The starting design was a 94-residue minibinder that laid its second and third helices across a loop-rich face of ferredoxin.

Ferredoxin target: MQQEAGVDGEALEVWIDQDLCTGDGICAQYAPEVFELDIDGLAYVKSADDELLQDKGATTPVPLPLLTDVVDSAKECPGECIHVRRISDKVELFGPDAE

Starting binder: PNAREFLRRIIRIEREFIRAVRDLIRNGDITERGIRRIQRRFRDKFIELRRIVRENRDDRDMRRLFRIYREIYHADMEILIILLRLAWRLERLQ

The predicted pose of the binder on its target:
């Protein structure tokens, strides 16, 4: 069973808008198990199996132990390109599209 | 554009960045909104310069200039992240 993180017990997923990513690397510093800079200079998310998901806009579930680090990366990303949303209804809770 | 024009544009962008940060501080406007506006403005300029270099891959001088600018840009964004953290702390002191 996949370990999922969430607010109020709801599972969250994260994705990166590569069109806005400027390759600063702060996300990989906060959560290297979730984010990695590829050779193209852009950040991508990683699967639970540590596989880099190189499709644009790929999503990965946020592991509960890493929730704070993932949220902090979304809040501090200078490109505002990191989106954290609830899996059940796709409502963005952290990132540029959050209310 | 040629490499000389590209260099002049980089220099202009950095002068604009310094002015934007100076104005933010002088106006006492170290706020999340003010800092985010600067982040977005200069993010968009970075993305535009990256596009220009990709369209001019054969220009070795332009590629060298962009590599230098990229490092400057990342330092600029780290400065803005520090200011953002300060803005959050200043709000708590209120």
């Amino acid at each position: 069973m996949q370990q999922e993180a969430g607010v109020d017990g709801e599972a969250l997923e994260v994705w990166i808008d590569q069109d806005l990513c400027t390759g600063d690397g702060i996300c990989a510093q906060y959560a290297p198990e979730v984010f990695e800079l590829d050779i193209d200079g852009l950040a991508y998310v990683k699967s639970a199996d540590d596989e880099l998901l190189q499709d644009k806009g790929a999503t990965t579930p946020v592991p509960l132990p890493l929730l704070t680090d993932v949220v902090d990366s979304a809040k501090e990303c200078p490109g505002e390109c990191i989106h954290v949303r609830r899996i059940s209804d796709k409502v963005e809770l952290f990132g540029p599209d959050a209310e | 554009p040629n490499a000389r024009e590209f260099l002049r544009r980089i220099i202009r962008i950095e002068r604009e960045f310094i002015r934007a940060v100076r104005d933010l501080i002088r106006n006492g406007d170290i706020t999340e909104r003010g800092i985010r506006r600067i982040q977005r403005r200069f993010r968009d300029k970075f993305i535009e310069l990256r596009r220009i270099v990709r369209e001019n891959r054969d220009d070795r001088d332009m590629r060298r200039l962009f590599r230098i600018y990229r490092e400057i840009y990342h330092a600029d964004m780290e400065i803005l992240i520090i200011l953002l953290r300060l803005a959050w702390r200043l709000e708590r002191l209120q």

On the binder's second helix, Arg36 and Arg40 formed salt bridges with the target's Glu80, while Phe46 and Ile47 rested against its Thr22. On the third, Met77 covered target Pro78, and Arg85 and Trp88 met target Glu76. Every structure and binding outcome here came from computation, not measurement.

## Arg33Glu

With Arg33Glu, predicted binding got much worse, and the variant could not be placed reliably. Binder Arg33 had no steady target contact, so no lost interaction explained this. Reversing a charge near an acidic target may have been unfavorable. The starting design remained the running best.

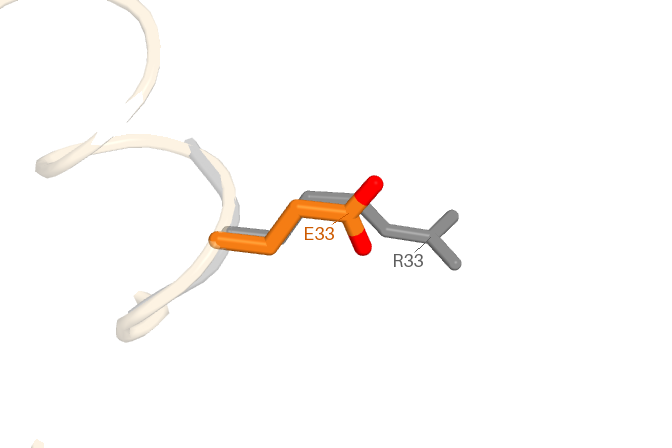
Arg33Glu overlaid on the earlier pose, old side chain gray and new orange, with no target residue (otherwise blue) near enough to draw. These views use one predicted model apiece and draw its polar contacts as dashes; the discussion ignores those that don't recur across predictions.

## Glu78Arg

The Glu78Arg variant was predicted to bind more tightly than the running best. On the third helix, glutamate had made no lasting contact. Arginine formed a salt bridge with target Asp24 and hydrogen-bonded to its backbone and to target Gln29, plausibly turning repulsion into attraction. The mutation was carried forward.

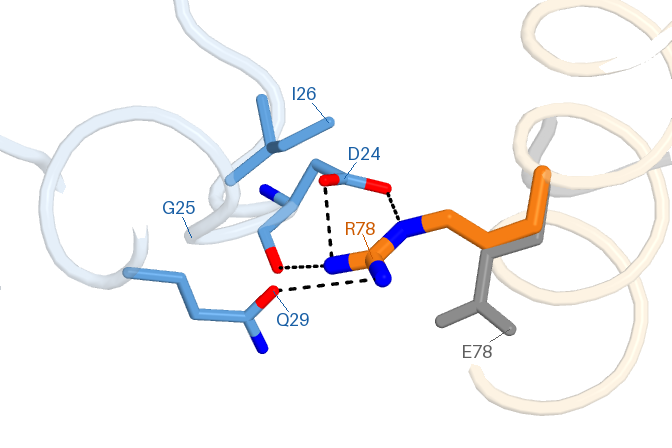
Glu78Arg beside target Asp24, Gly25, Ile26 and Gln29.

## Gln39Asp

Gln39Asp appeared highly detrimental to modelled binding and was dropped. The second-helix glutamine had only grazed target Pro78, yet aspartate left no dependable pose. A negative charge near target Glu80 was a likely cause.

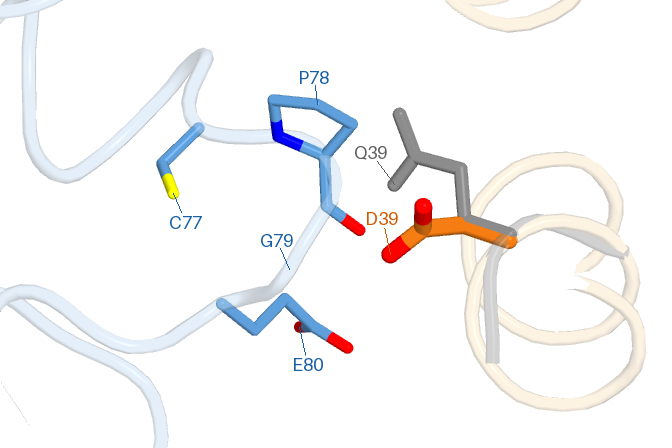
Gln39Asp overlaid on the earlier pose, with target Cys77, Pro78, Gly79 and Glu80.

## Met77Phe

What Met77Phe did to predicted binding was weaken it sharply. Methionine had lain against target Pro78, whereas phenylalanine gave no convincing complex, perhaps because a rigid ring could not fit that space. Methionine stayed.

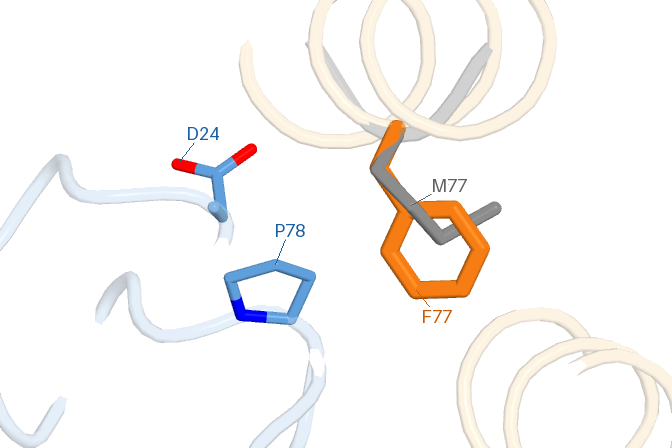
Met77Phe overlaid on the earlier pose, with target Asp24 and Pro78.

## Gln39Trp

When it came to Gln39Trp, computed binding got better. Where glutamine had brushed target Pro78, tryptophan spread over the target's Glu76, Cys77, Pro78 and Glu80, hydrogen-bonding to the last. A broad, uncharged ring seemed to suit this patch as aspartate had not. This variant became the running best.

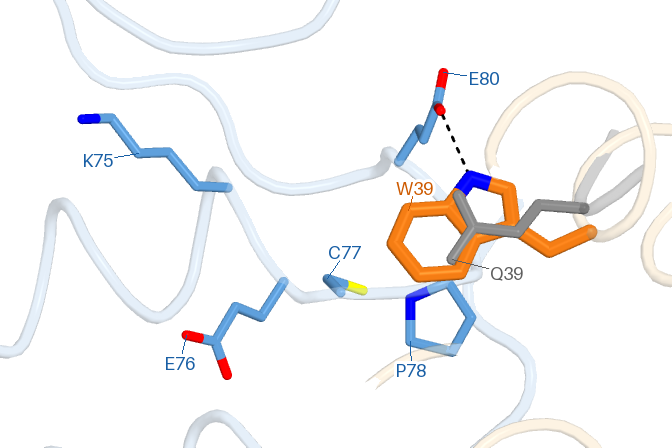
Gln39Trp with target Lys75, Glu76, Cys77, Pro78 and Glu80.

## His74Tyr

The His74Tyr variant was expected to bind less tightly than the running best. On the third helix, tyrosine kept histidine's contacts with target Thr22, Gly23 and Asp24, adding a hydrogen bond to the Gly23 backbone. However, binder Arg78 lost its salt bridge and hydrogen bond to target Asp24, which probably outweighed the gain. Histidine was kept.

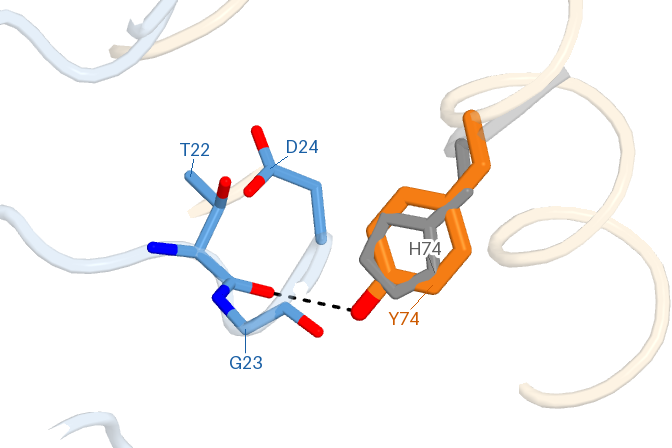
His74Tyr against target Thr22, Gly23 and Asp24.

## Ile82Pro + Arg92Ala

Ile82Pro + Arg92Ala appeared beneficial to predicted binding, and both were carried forward. Neither third-helix position touched the target steadily, before or after. Elsewhere, binder Arg36, Arg43 and His74 gained packing against target Glu80, Leu20 and Thr22, respectively. Meanwhile, binder Trp39 lost its hydrogen bond to target Glu80, and binder Ile81 left target Ile26.

Proline can bend a helix and may have reseated this one, but the mixed changes gave no clear explanation, and neither mutation could be credited alone.

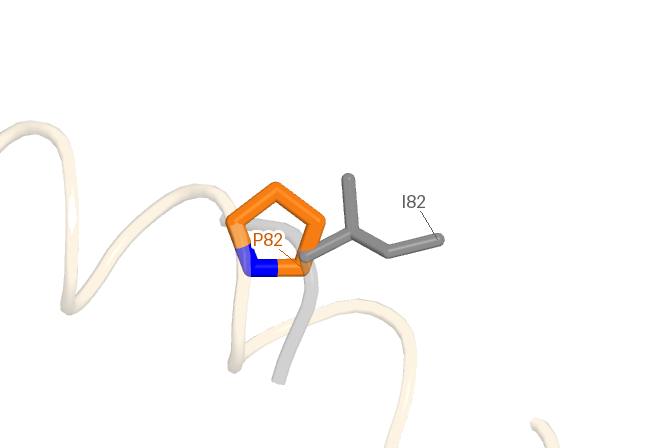
Ile82Pro, with no target residue close enough to show.

## Arg78Asn

Arg78Asn greatly weakened modelled binding and was rejected. Arginine had bonded to target Asp24 and Gln29 and leaned on target Ile26. Asparagine only skimmed the target's Asp24, Ile26 and Pro78, and binder Arg85 lost its hydrogen bond to target Tyr30. The short, neutral side chain probably lacked both reach and charge.

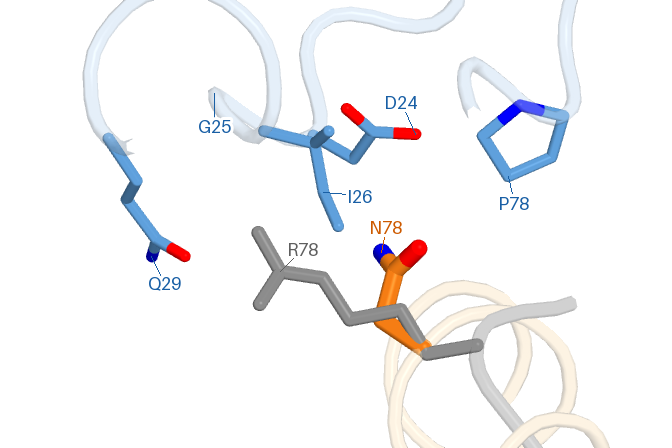
Arg78Asn with target Asp24, Ile26, Gln29 and Pro78.

## Arg50Met

With Arg50Met, predicted binding got far worse. From the second helix, arginine had hydrogen-bonded to the backbone of target Cys21. Methionine, whose side chain cannot donate such a bond, found no steady contact, suggesting that the polar tip mattered. Arginine stayed.

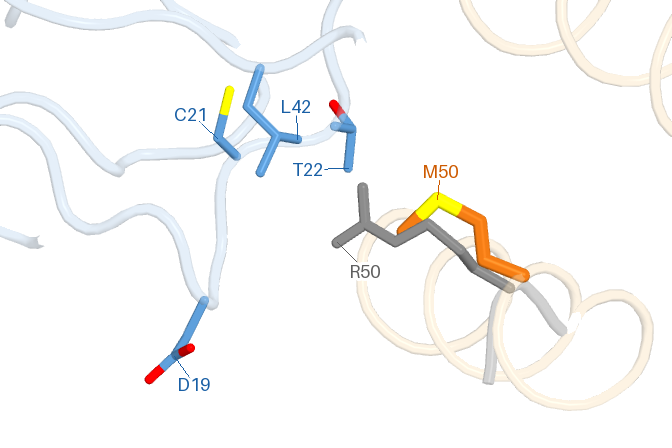
Arg50Met near target Asp19, Cys21, Thr22 and Leu42.

## Met77Leu

The Met77Leu variant was predicted to bind less tightly than the running best and was set aside. Both side chains rested on target Pro78, so the contacts did not explain the difference. Together with the phenylalanine result, it suggested that flexible, unbranched methionine fitted best.

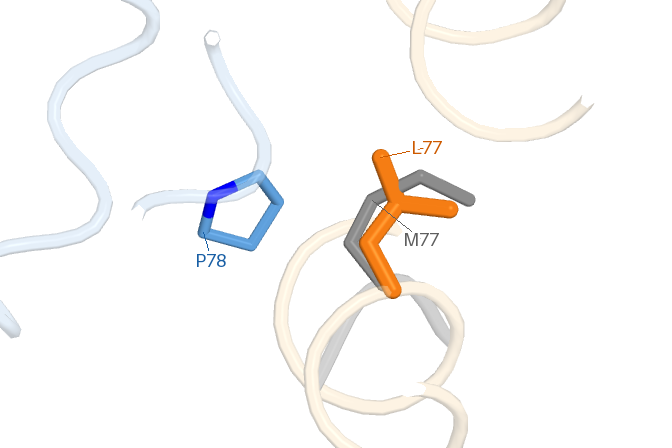
Met77Leu against target Pro78.

## Arg36Glu

Arg36Glu appeared severely detrimental to computed binding and was discarded. Arginine had paired with target Glu80 and hydrogen-bonded to the backbone of target Lys75. With glutamate, no trustworthy pose emerged, presumably because one acid now faced another.

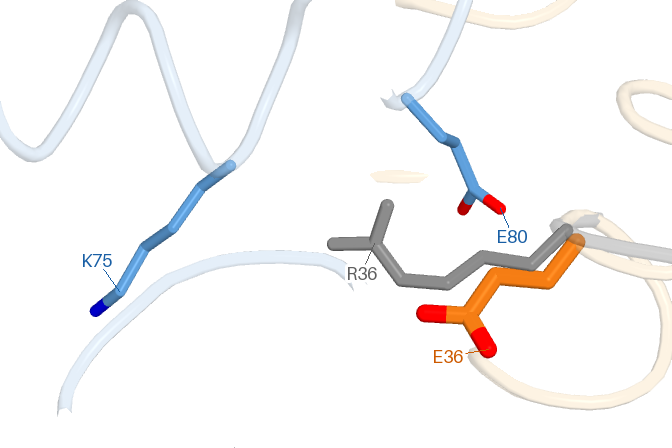
Arg36Glu overlaid on the earlier pose, with target Lys75 and Glu80.

## Arg43Ala

What Arg43Ala did to predicted binding was weaken it drastically. This second-helix arginine had spanned the target's loops, touching Leu20 in one and hydrogen-bonding to the Gly79 backbone in the other. Alanine was probably too small to bridge them, and the binder's placement became uncertain. Arginine was retained.

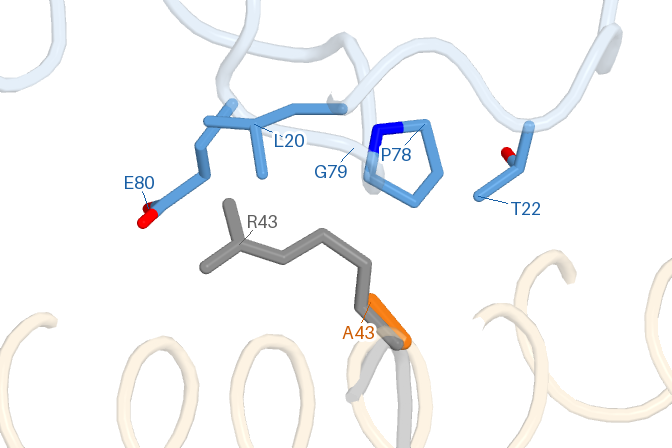
Arg43Ala overlaid on the earlier pose, with target Leu20, Thr22, Pro78, Gly79 and Glu80.

## Tyr73Leu

When it came to Tyr73Leu, modelled binding got much worse. The third-helix tyrosine had pressed against target Thr22, while leucine scarcely reached target Asp19 and Leu20. Binder Arg36, His74 and Arg78 also lost packing, hinting that the ring helped seat the wider interface. Tyrosine stayed.

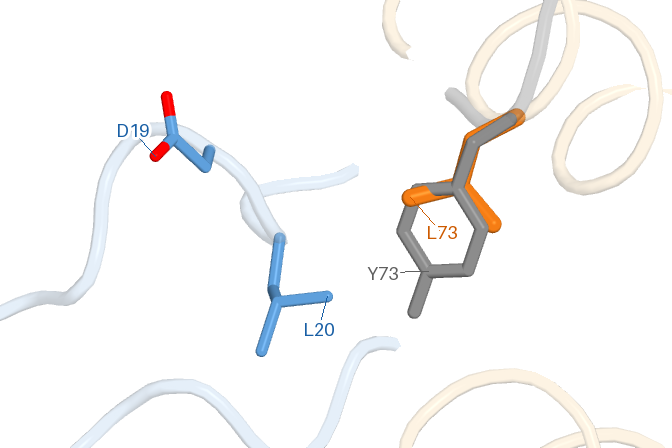
Tyr73Leu, with the old binder overlaid on the new pose, near target Asp19 and Leu20.

## Arg50Gln + Ile81Asn

The Arg50Gln + Ile81Asn variant was expected to bind far less tightly than the running best and was dropped. Glutamine lost arginine's bond to target Cys21, while asparagine traded packing on target Glu76 for a hydrogen bond to its backbone. The first loss echoed Arg50Met, but the two mutations' effects could not be separated.

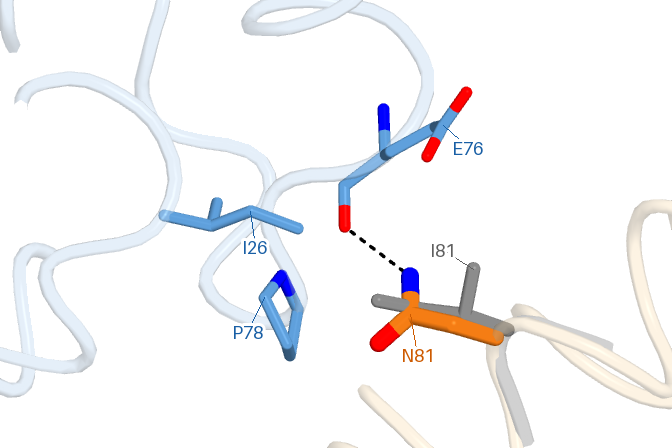
Ile81Asn with target Ile26, Glu76 and Pro78.

## Trp39Gln + Arg85Lys

Trp39Gln + Arg85Lys appeared very detrimental to predicted binding, and neither was kept. Tryptophan had covered target Glu76, Cys77 and Pro78, and arginine had bonded to target Tyr30 and Glu76. The variant had no reliable pose. Glutamine had already fared worse than tryptophan here, but earlier designs docked with it, so the shorter lysine or the altered background may also have contributed.

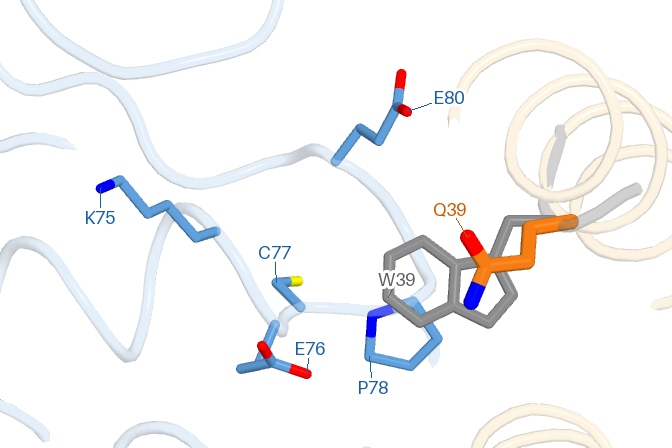
Trp39Gln with target Lys75, Glu76, Cys77, Pro78 and Glu80.

## Arg78Trp

Arg78Trp weakened computed binding by a wide margin, leaving the running best unchanged. Arginine had engaged target Asp24, Ile26 and Gln29, whereas tryptophan gave no well-defined complex. As with asparagine, losing the positive charge opposite target Asp24 was a likely reason.

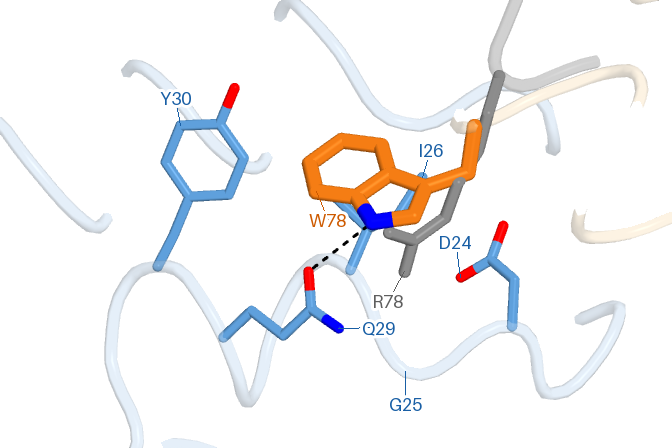
Arg78Trp with target Asp24, Ile26, Gln29 and Tyr30.

## What the predictions favor

The best design carried Gln39Trp + Glu78Arg + Ile82Pro + Arg92Ala. It was predicted to bind far better than the start, with a confidently modelled interface.

Final binder: PNAREFLRRIIRIEREFIRAVRDLIRNGDITERGIRRIWRRFRDKFIELRRIVRENRDDRDMRRLFRIYREIYHADMRILIPLLRLAWRLEALQ

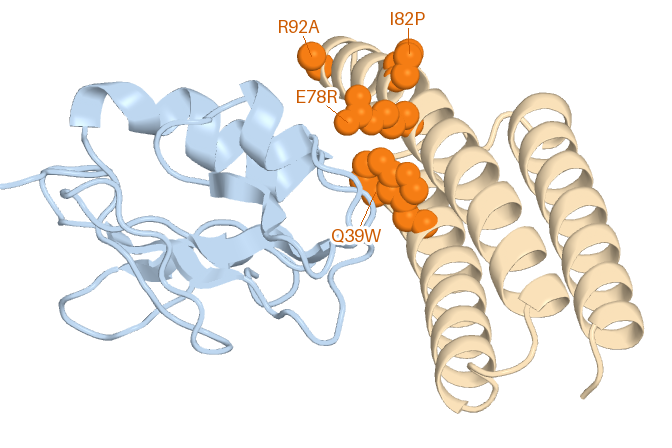
The final complex, with ferredoxin pale blue, the binder pale orange and side chains that differ from the start as orange spheres.

Against this acidic face of ferredoxin, the predictions favor well-placed arginines. Those at binder positions 36, 78 and 85 paired with target Glu80, Asp24 and Glu76, respectively, though position 85 was never changed alone. Those at 43 and 50 hydrogen-bonded to the target's loop backbone.

For packing, they favor a broad tryptophan at binder position 39 and a flexible methionine at 77 around target Pro78, with binder Tyr73 and His74 against target Thr22. Binder Pro82 and Ala92 are supported only as a pair.

They argue against acids at binder positions 33, 36, 39 and 78, neutral replacements for the arginines at 43, 50 and 78, and phenylalanine or leucine at 77. Even an added hydrogen bond looks like a poor trade if it costs the salt bridge to target Asp24.